# Replacing residues in an antibody against a Roadblock/LAMTOR2 domain

The target was a Roadblock/LAMTOR2 domain-containing protein.

Target sequence: MRETLIDFNDRLKRGVERVPGAVGGSLVGLDGIEIASYDTGEIDTAVMDAELASALSSALRSSNGMGAGRVQELILTSDGMTAVARTIGSEFFVCVLLRGDYSLGLARIEALRMGKEFEDSLI

Starting antibody Fv: VH: QVQLQQSGPGLVKPSGTLSLTCAVSGASIEDYVYYSWVRQSPGRGLEWIGGILGSGRANYSPSLKSRVTMSVDQPKNQFSLHLTSVTAADTAVYYCARGEGGAAYWGQGTLVTVSS VL: DIQLTQSPSSLSVSVGDRVTITCRASQAINKLLAWYQQKPGKAPKLLLYAVSRLASGVPSRFSGSGSGTDFTLTISSLQPEDFATYYCQHRLKYVFFGGGTKVEIK

Structure prediction before any mutation:
Amino acid sequence: MRETLIDFNDRLKRGVERVPGAVGGSLVGLDGIEIASYDTGEIDTAVMDAELASALSSALRSSNGMGAGRVQELILTSDGMTAVARTIGSEFFVCVLLRGDYSLGLARIEALRMGKEFEDSLI
Amino acid sequence: QVQLQQSGPGLVKPSGTLSLTCAVSGASIEDYVYYSWVRQSPGRGLEWIGGILGSGRANYSPSLKSRVTMSVDQPKNQFSLHLTSVTAADTAVYYCARGEGGAAYWGQGTLVTVSS
Amino acid sequence: DIQLTQSPSSLSVSVGDRVTITCRASQAINKLLAWYQQKPGKAPKLLLYAVSRLASGVPSRFSGSGSGTDFTLTISSLQPEDFATYYCQHRLKYVFFGGGTKVEIK
Repeated sequence: MRETLIDFNDRLKRGVERVPGAVGGSLVGLDGIEIASYDTGEIDTAVMDAELASALSSALRSSNGMGAGRVQELILTSDGMTAVARTIGSEFFVCVLLRGDYSLGLARIEALRMGKEFEDSLI
Repeated sequence: QVQLQQSGPGLVKPSGTLSLTCAVSGASIEDYVYYSWVRQSPGRGLEWIGGILGSGRANYSPSLKSRVTMSVDQPKNQFSLHLTSVTAADTAVYYCARGEGGAAYWGQGTLVTVSS
Repeated sequence: DIQLTQSPSSLSVSVGDRVTITCRASQAINKLLAWYQQKPGKAPKLLLYAVSRLASGVPSRFSGSGSGTDFTLTISSLQPEDFATYYCQHRLKYVFFGGGTKVEIK
């Protein structure tokens, strides 16, 4: 009957471990407050999460200005890192951070899965 | 500036249905935005009744689930609460609210009395 | 399923006092814990969310901390307008409130 509270940190850990090249994952407020995270020790998720929240907030404003609706997914592919972020409700997002030889397709699938699971737990 | 304005009758007969509506201004009700109903009584304090996304997906308090429904009318920018088979124990101030990380917006409150 | 127990249930304090209110969860919970202020005849007002994040317009004398089962709201120097009842709330799919702590000016 009673499930204990979802352990967001544990779920993020399992997600990161299942995605080739993933070095971190986080559940984050759009204001940049990290609710939960997991990393492989290669990155500082708090710094990355704050920057992603800023980027996603800017994307949300731009998409609204274009009349394109609410951003569902933001992918930033840079020379040193790729981030996949998916929005959850109006106030959160989940992200996966990738480095090296990674699978973007698997990262996107896992972020989608975690996003739905976290939405079910948050809302 | 988002504002929530409640409406509905403040007196309901026992075994009847409590029905309240919350009108949202300053923002549109969108599929992904979370709204809720909370009530407060002297004997039980603050009690969450349920929450609903603008899409219509709802979750209800287990203790009230059998008697409660919530709905969204996006064209009218409103969401509603219905609680059936009311008794004196349902006498309370009812609030609508908006927010998922914390409810930052609240309606003004409606005292609903269940009495003959 | 989560029970939140607030302590104390009430307290009498003077302007300028440091006030500490605790919220204990019946089992370990995540960081989705909020604090509300309520004055008589008014709706609750969000003070803090995510344990320690101040809501918009809330003075910095309010702070929050805690993890696991034990959470604390602190008012560093009580002001006359802080006389109110304070509630903790934990939310996931289901939402639970603490029983409240009434702060009265002595």

Nothing here rests on measurement: every structure and every effect on binding was predicted.

## 1. H:Y34→L/L:L92→N

The first variant made a replacement in each antibody chain. (H: and L: mark the heavy and light chains, each numbered sequentially; residues without a prefix belong to the target.) H:Y34, in CDR-H1, rested against the target's last residue, I123. L:L92, in CDR-L3, lay against F8.

With both replacements in the binder, predicted affinity rose, and this became the best design so far. H:L34 kept the contact with I123, while L:N92 left F8 and only grazed S121 and L122. Leucine may have been a neater partner for isoleucine, but the contacts offered no clear explanation, and neither replacement was tried alone.

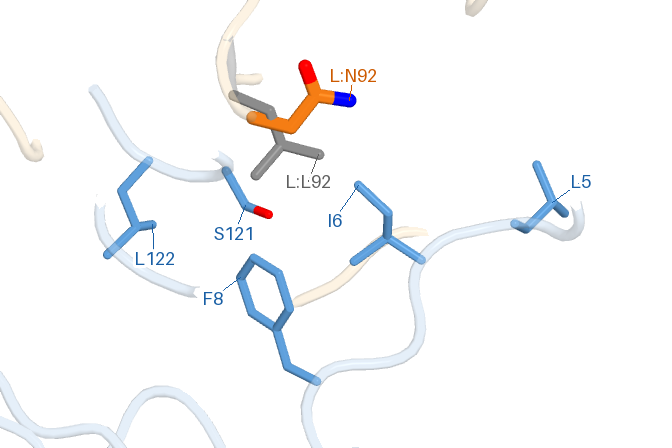
L:L92→N, with the old side chain in gray, the new one in orange, and target residues including F8, S121 and L122 in blue. Here and below, any dashes link polar atoms that lie close in one sampled model; the text follows the consensus of the predictions, so the two can differ.

## 2. H:R57→L

H:R57, in CDR-H2, formed a salt bridge with D120 in the target's final helix. Leucine offered a shorter, uncharged side chain.

Compared with the best design so far, the replacement produced much looser predicted binding and was dropped. The antibody no longer had a reliable modelled position on the target. Leucine can neither pair with an acid nor donate a side-chain hydrogen bond, so it probably suited this polar spot poorly.

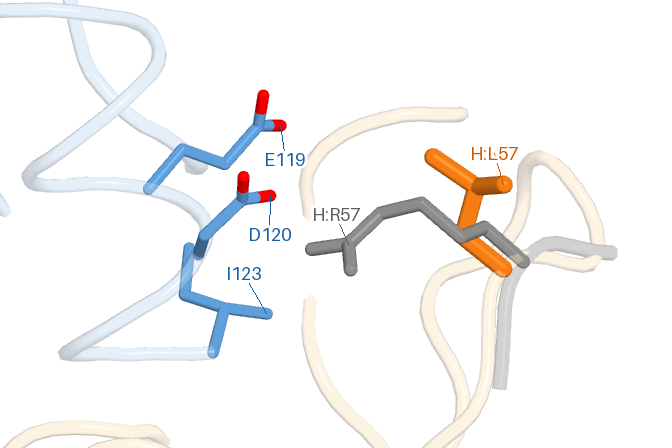
H:R57→L, overlaid on the earlier design's pose, near target residues E119, D120 and I123.

## 3. H:R57→N/H:N59→S

Here two CDR-H2 residues gave way to smaller polar ones. H:R57 paired with D120, and H:N59 hydrogen-bonded to the backbone of I123.

Swapping in the pair left the antibody a far weaker predicted binder, with no dependable pose, so both original residues stayed. Asparagine and serine can make hydrogen bonds, but may have been too short to reach these partners. The cost could not be divided between the two replacements.

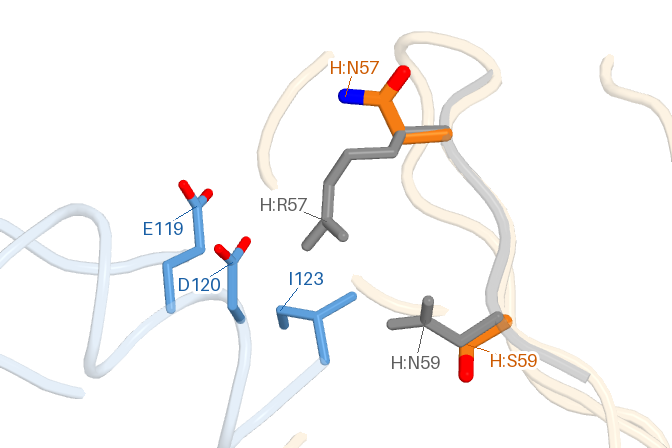
H:R57→N/H:N59→S beside target residues E119, D120 and I123.

## 4. H:L53→Y

H:L53, also in CDR-H2, made a nonpolar contact with I123. Tyrosine put a broad ring and a hydroxyl group in its place.

The replacement appeared highly detrimental to predicted binding and was discarded. The modelled complex was too uncertain to show new contacts. One possibility is that the rigid ring crowded the end of the target chain where leucine had fitted.

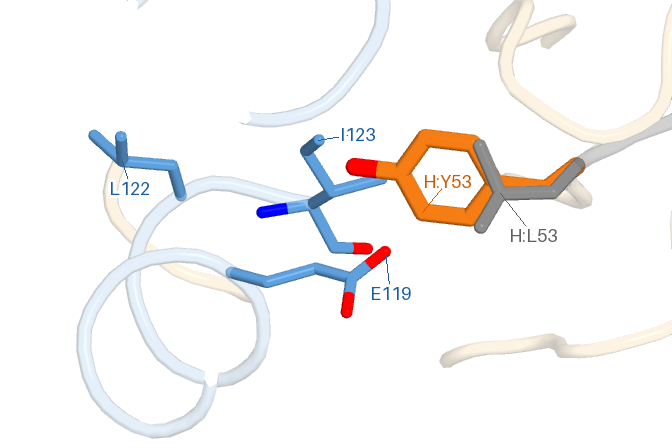
H:L53→Y, overlaid on the earlier design's pose, near target residues E119, L122 and I123.

## 5. H:Y32→I

H:Y32, in CDR-H1, lay against the target's loop residues R70, G89 and S90, and its backbone hydrogen-bonded to the backbone of S90.

With isoleucine there, predicted affinity fell, and the tyrosine was retained. H:I32 touched the same residues but lacked the hydrogen bond. A side chain can influence a bond that it does not make itself: isoleucine branches close to the backbone and may have nudged the loop out of alignment.

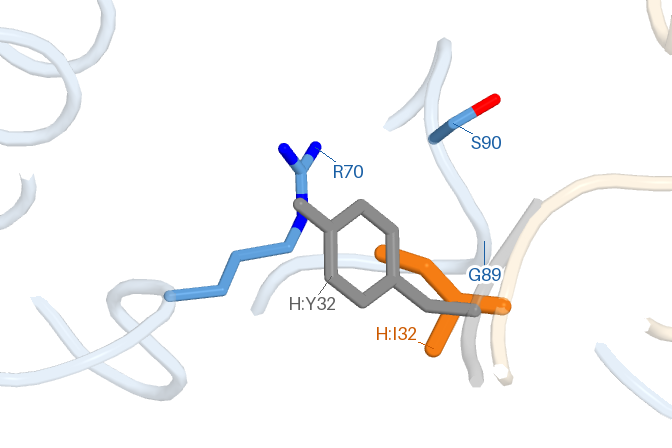
H:Y32→I against target residues R70, G89 and S90.

## 6. H:R57→S/H:G101→N

This variant shortened H:R57, the partner of D120, and added a polar side chain in CDR-H3. There, H:G101 made a backbone hydrogen bond to E91 on a target strand.

Relative to the best design so far, the pair gave much looser computed binding and was set aside. No trustworthy pose emerged. Losing the arginine was a plausible cause, given variant 2, which left the effect of H:N101 unknown.

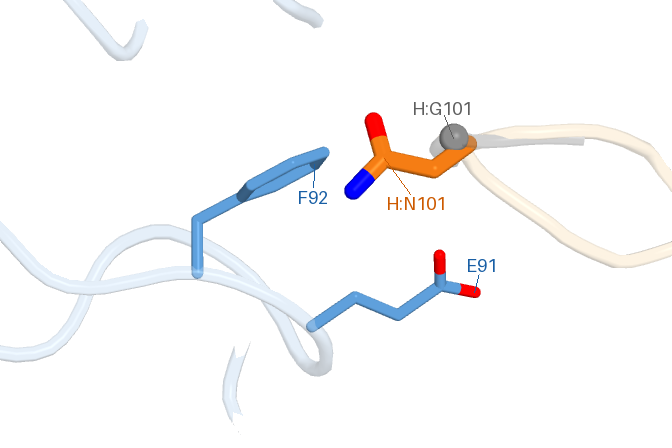
H:G101→N, overlaid on the earlier design's pose, near target residues E91 and F92.

## 7. H:G101→F

H:G101 reached E91 through its backbone and had no side chain to offer. This time it received a large aromatic one.

Swapping in phenylalanine made the antibody a stronger predicted binder, and the replacement was carried forward. H:F101 kept the backbone hydrogen bond and settled against G29, I35 and F92. The ring probably covered a nonpolar patch that glycine had left unfilled, with the target's own glycine, G29, allowing a close approach.

Elsewhere, L:R91 came into contact with I123, and H:R57 lost its salt bridge to D120. That charge pair was evidently dispensable in this design.

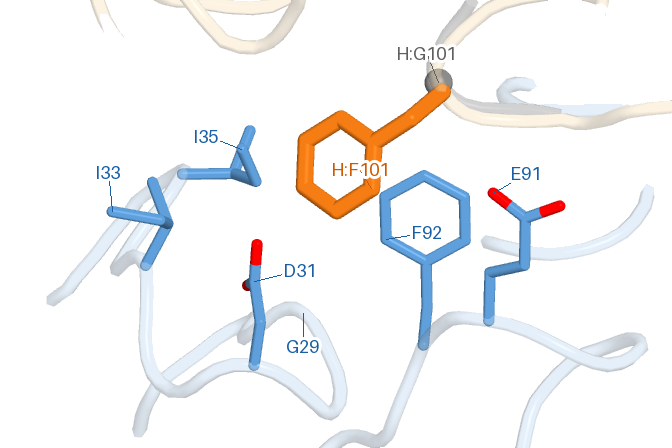
H:G101→F among target residues G29, I35, E91 and F92.

## 8. H:E100→D/L:L32→I

H:E100, in CDR-H3, touched the stretch from G89 to F92 as well as I123. It hydrogen-bonded with S90 and E91, despite sitting near the like charge of E91. L:L32, in CDR-L1, nestled against I35, F92 and L122.

Together, these conservative replacements appeared very damaging to predicted binding, and neither was kept. The pose became unreliable. Aspartate is one carbon shorter than glutamate, and isoleucine branches earlier than leucine. Either difference could have spoiled a close fit, but the variant could not show which mattered.

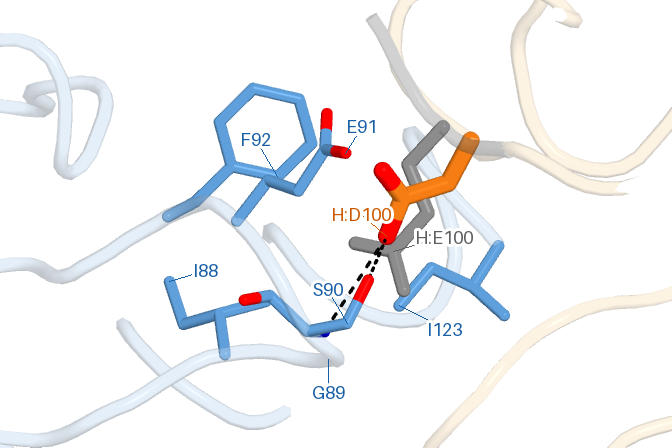
H:E100→D beside target residues G89, S90, E91, F92 and I123.

## 9. H:R57→S

In the best design so far, H:R57 now hydrogen-bonded to the backbone of I123. Here serine replaced it with no accompanying change.

When serine went in, predicted affinity fell steeply, so the arginine stayed. Once again, no convincing pose was found. Arginine therefore mattered even without the D120 salt bridge. A need for a long, positively charged hydrogen-bond donor at the target's acidic end would fit the results for leucine, asparagine and serine alike.

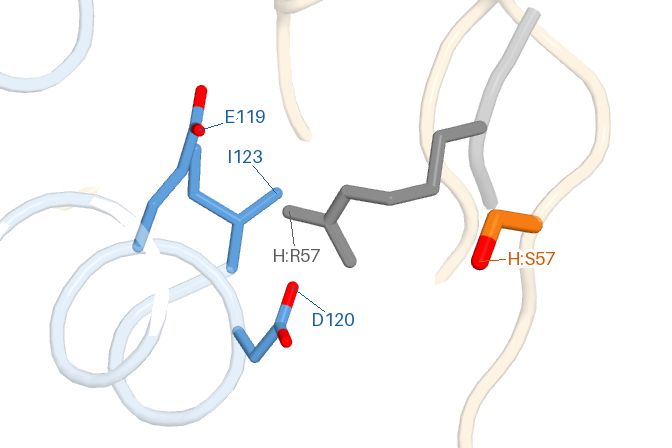
H:R57→S near target residues E119, D120 and I123.

## 10. L:F96→E

L:F96, in CDR-L3, had no consistent contact with the target. Glutamate exchanged its ring for a negative charge.

The variant produced roughly equivalent predicted binding, and the best design so far was unchanged. L:E96 made no lasting target contact either. Elsewhere, H:L53 gained contact with I123, H:F101 with E91 and L:N30 with F8, while L:R91 stopped packing against I123 and L:K93 against S121. These shifts may simply have offset one another.

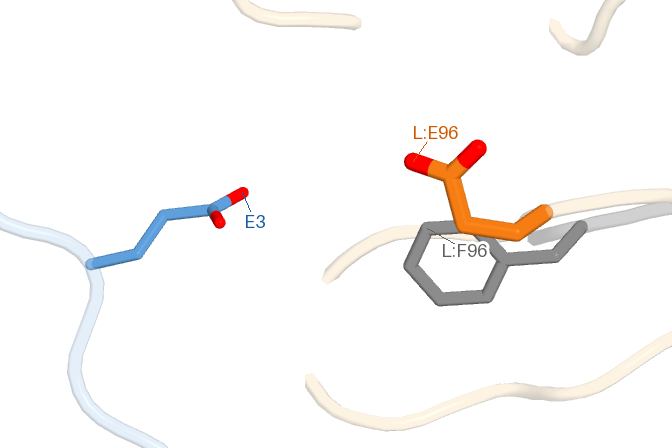
L:F96→E, shown with target residue E3.

## 11. H:G99→R

H:G99, in CDR-H3, only brushed E91. Arginine added a long, positively charged side chain.

Swapping it in yielded a stronger predicted binder, which became the best design so far. H:R99 lay against E91 and formed a salt bridge with it. Supplying a positive partner for an acid that had sat near H:E100 probably helped.

The pose also shifted, so the salt bridge may not have been the whole story. H:L53 and H:R57 now packed against I123, and H:F101 reached D31. H:L34 left I123, and H:E100 lost its contact with G89 and its hydrogen bond to the S90 backbone.

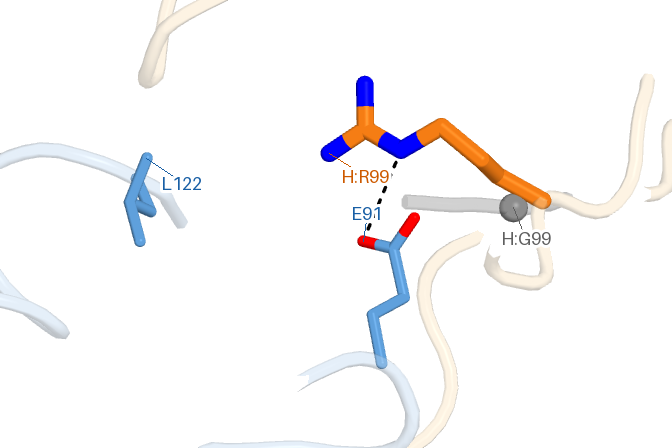
H:G99→R beside target residues E91 and L122.

## 12. L:R91→V

L:R91, in CDR-L3, formed a salt bridge with the target's E91, leaned on F92 and hydrogen-bonded to the backbone of L122. Valine substituted a short, nonpolar side chain.

The replacement appeared severely detrimental to predicted binding and was not adopted. L:V91 touched only L122, and the pose moved. H:R57 traded its hydrogen bond to I123 for a salt bridge with D120, H:R99 bonded to the L122 backbone, and H:L34 returned to I123. L:Y49 stopped packing against D31, as did L:K93 against I123.

The new contacts did not make up for the losses. Arginine had probably suited this position because its length and charged tip let it engage both the target's strand and its final helix.

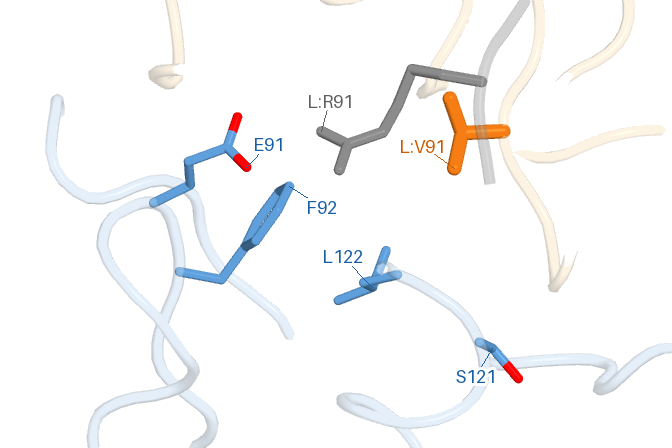
L:R91→V among target residues E91, F92, S121 and L122.

## 13. L:N30→T

L:N30, in CDR-L1, sat by the start of the target chain, hydrogen-bonding to the backbone of E3 and touching L5 and F8.

With threonine in its place, predicted affinity held about level, and the asparagine was kept. L:T30 lay against T4 and F8 without the hydrogen bond. That bond apparently contributed little, or the new packing compensated for it.

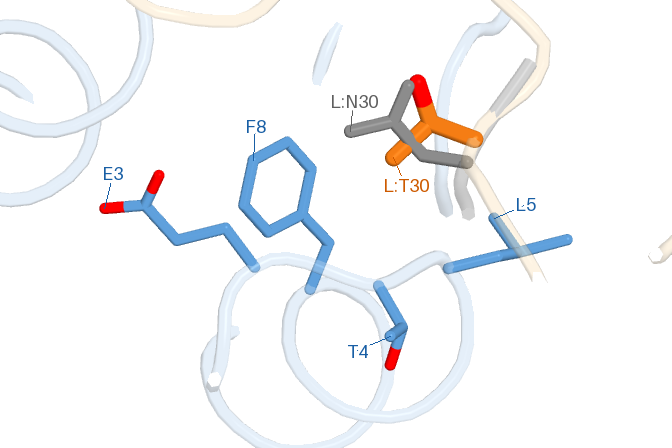
L:N30→T near target residues E3, T4, L5 and F8.

## 14. H:R99→Y

H:R99 packed against E91 and paired with its charge. Tyrosine was similarly large, but neutral and more rigid.

Compared with the best design so far, it produced looser predicted binding and was dropped. H:Y99 only skimmed S90 and E91, and H:R57 no longer packed against I123. Since both tiny glycine and bulky tyrosine trailed arginine here, charge and flexible reach probably mattered more than size.

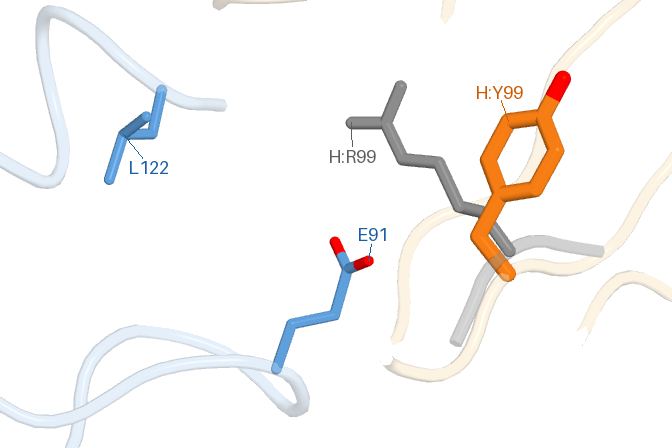
H:R99→Y beside target residues E91 and L122.

## The resulting design

The best design overall was variant 11, which carried H:Y34→L/H:G99→R/H:G101→F/L:L92→N. Its predicted binding was far better than that of the starting antibody, and its interface was modelled with confidence.

Final sequence: VH: QVQLQQSGPGLVKPSGTLSLTCAVSGASIEDYVLYSWVRQSPGRGLEWIGGILGSGRANYSPSLKSRVTMSVDQPKNQFSLHLTSVTAADTAVYYCARREFGAAYWGQGTLVTVSS VL: DIQLTQSPSSLSVSVGDRVTITCRASQAINKLLAWYQQKPGKAPKLLLYAVSRLASGVPSRFSGSGSGTDFTLTISSLQPEDFATYYCQHRNKYVFFGGGTKVEIK

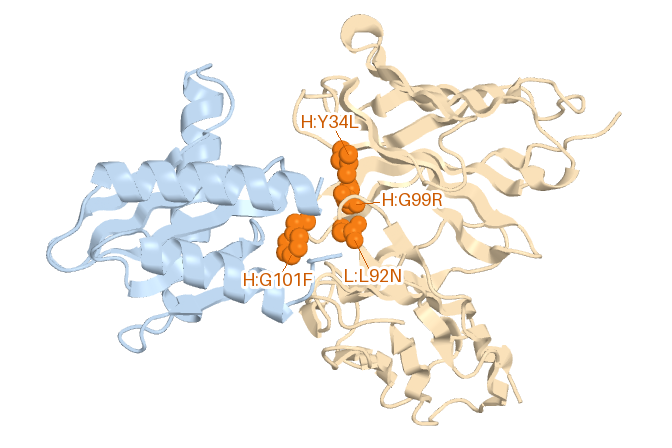
The whole final complex, with the target in pale blue, the antibody in pale orange and the side chains that differ from the start as orange spheres.

## What this target wants from a binder

The predictions favored an interface built around the target's E91 and F92. Arginines at H:99 and L:91 both paired with E91, and neutral replacements did worse at each. Next door, phenylalanine at H:101 covered the nonpolar patch of G29, I35 and F92, with L:L32 alongside.

At the end of the target chain, the predictions favored a long hydrogen-bond donor and compact nonpolar packing. H:R57 and H:N59 bonded to the backbone of I123, while H:L53 rested against that residue. Tyrosine was preferred to isoleucine at H:32, where the backbone bonded to S90. L:30 and L:96 were more forgiving, each tolerating the one replacement tried.

The predictions argued against shortening or neutralizing the arginines at H:57, H:99 and L:91, and against putting tyrosine at H:53. They also urged care with seemingly mild changes, since H:E100→D/L:L32→I was among the costliest. What they rewarded most clearly was giving a glycine at the interface a side chain matched to the surface opposite: an aromatic ring for the nonpolar patch, and a positive charge for the acid.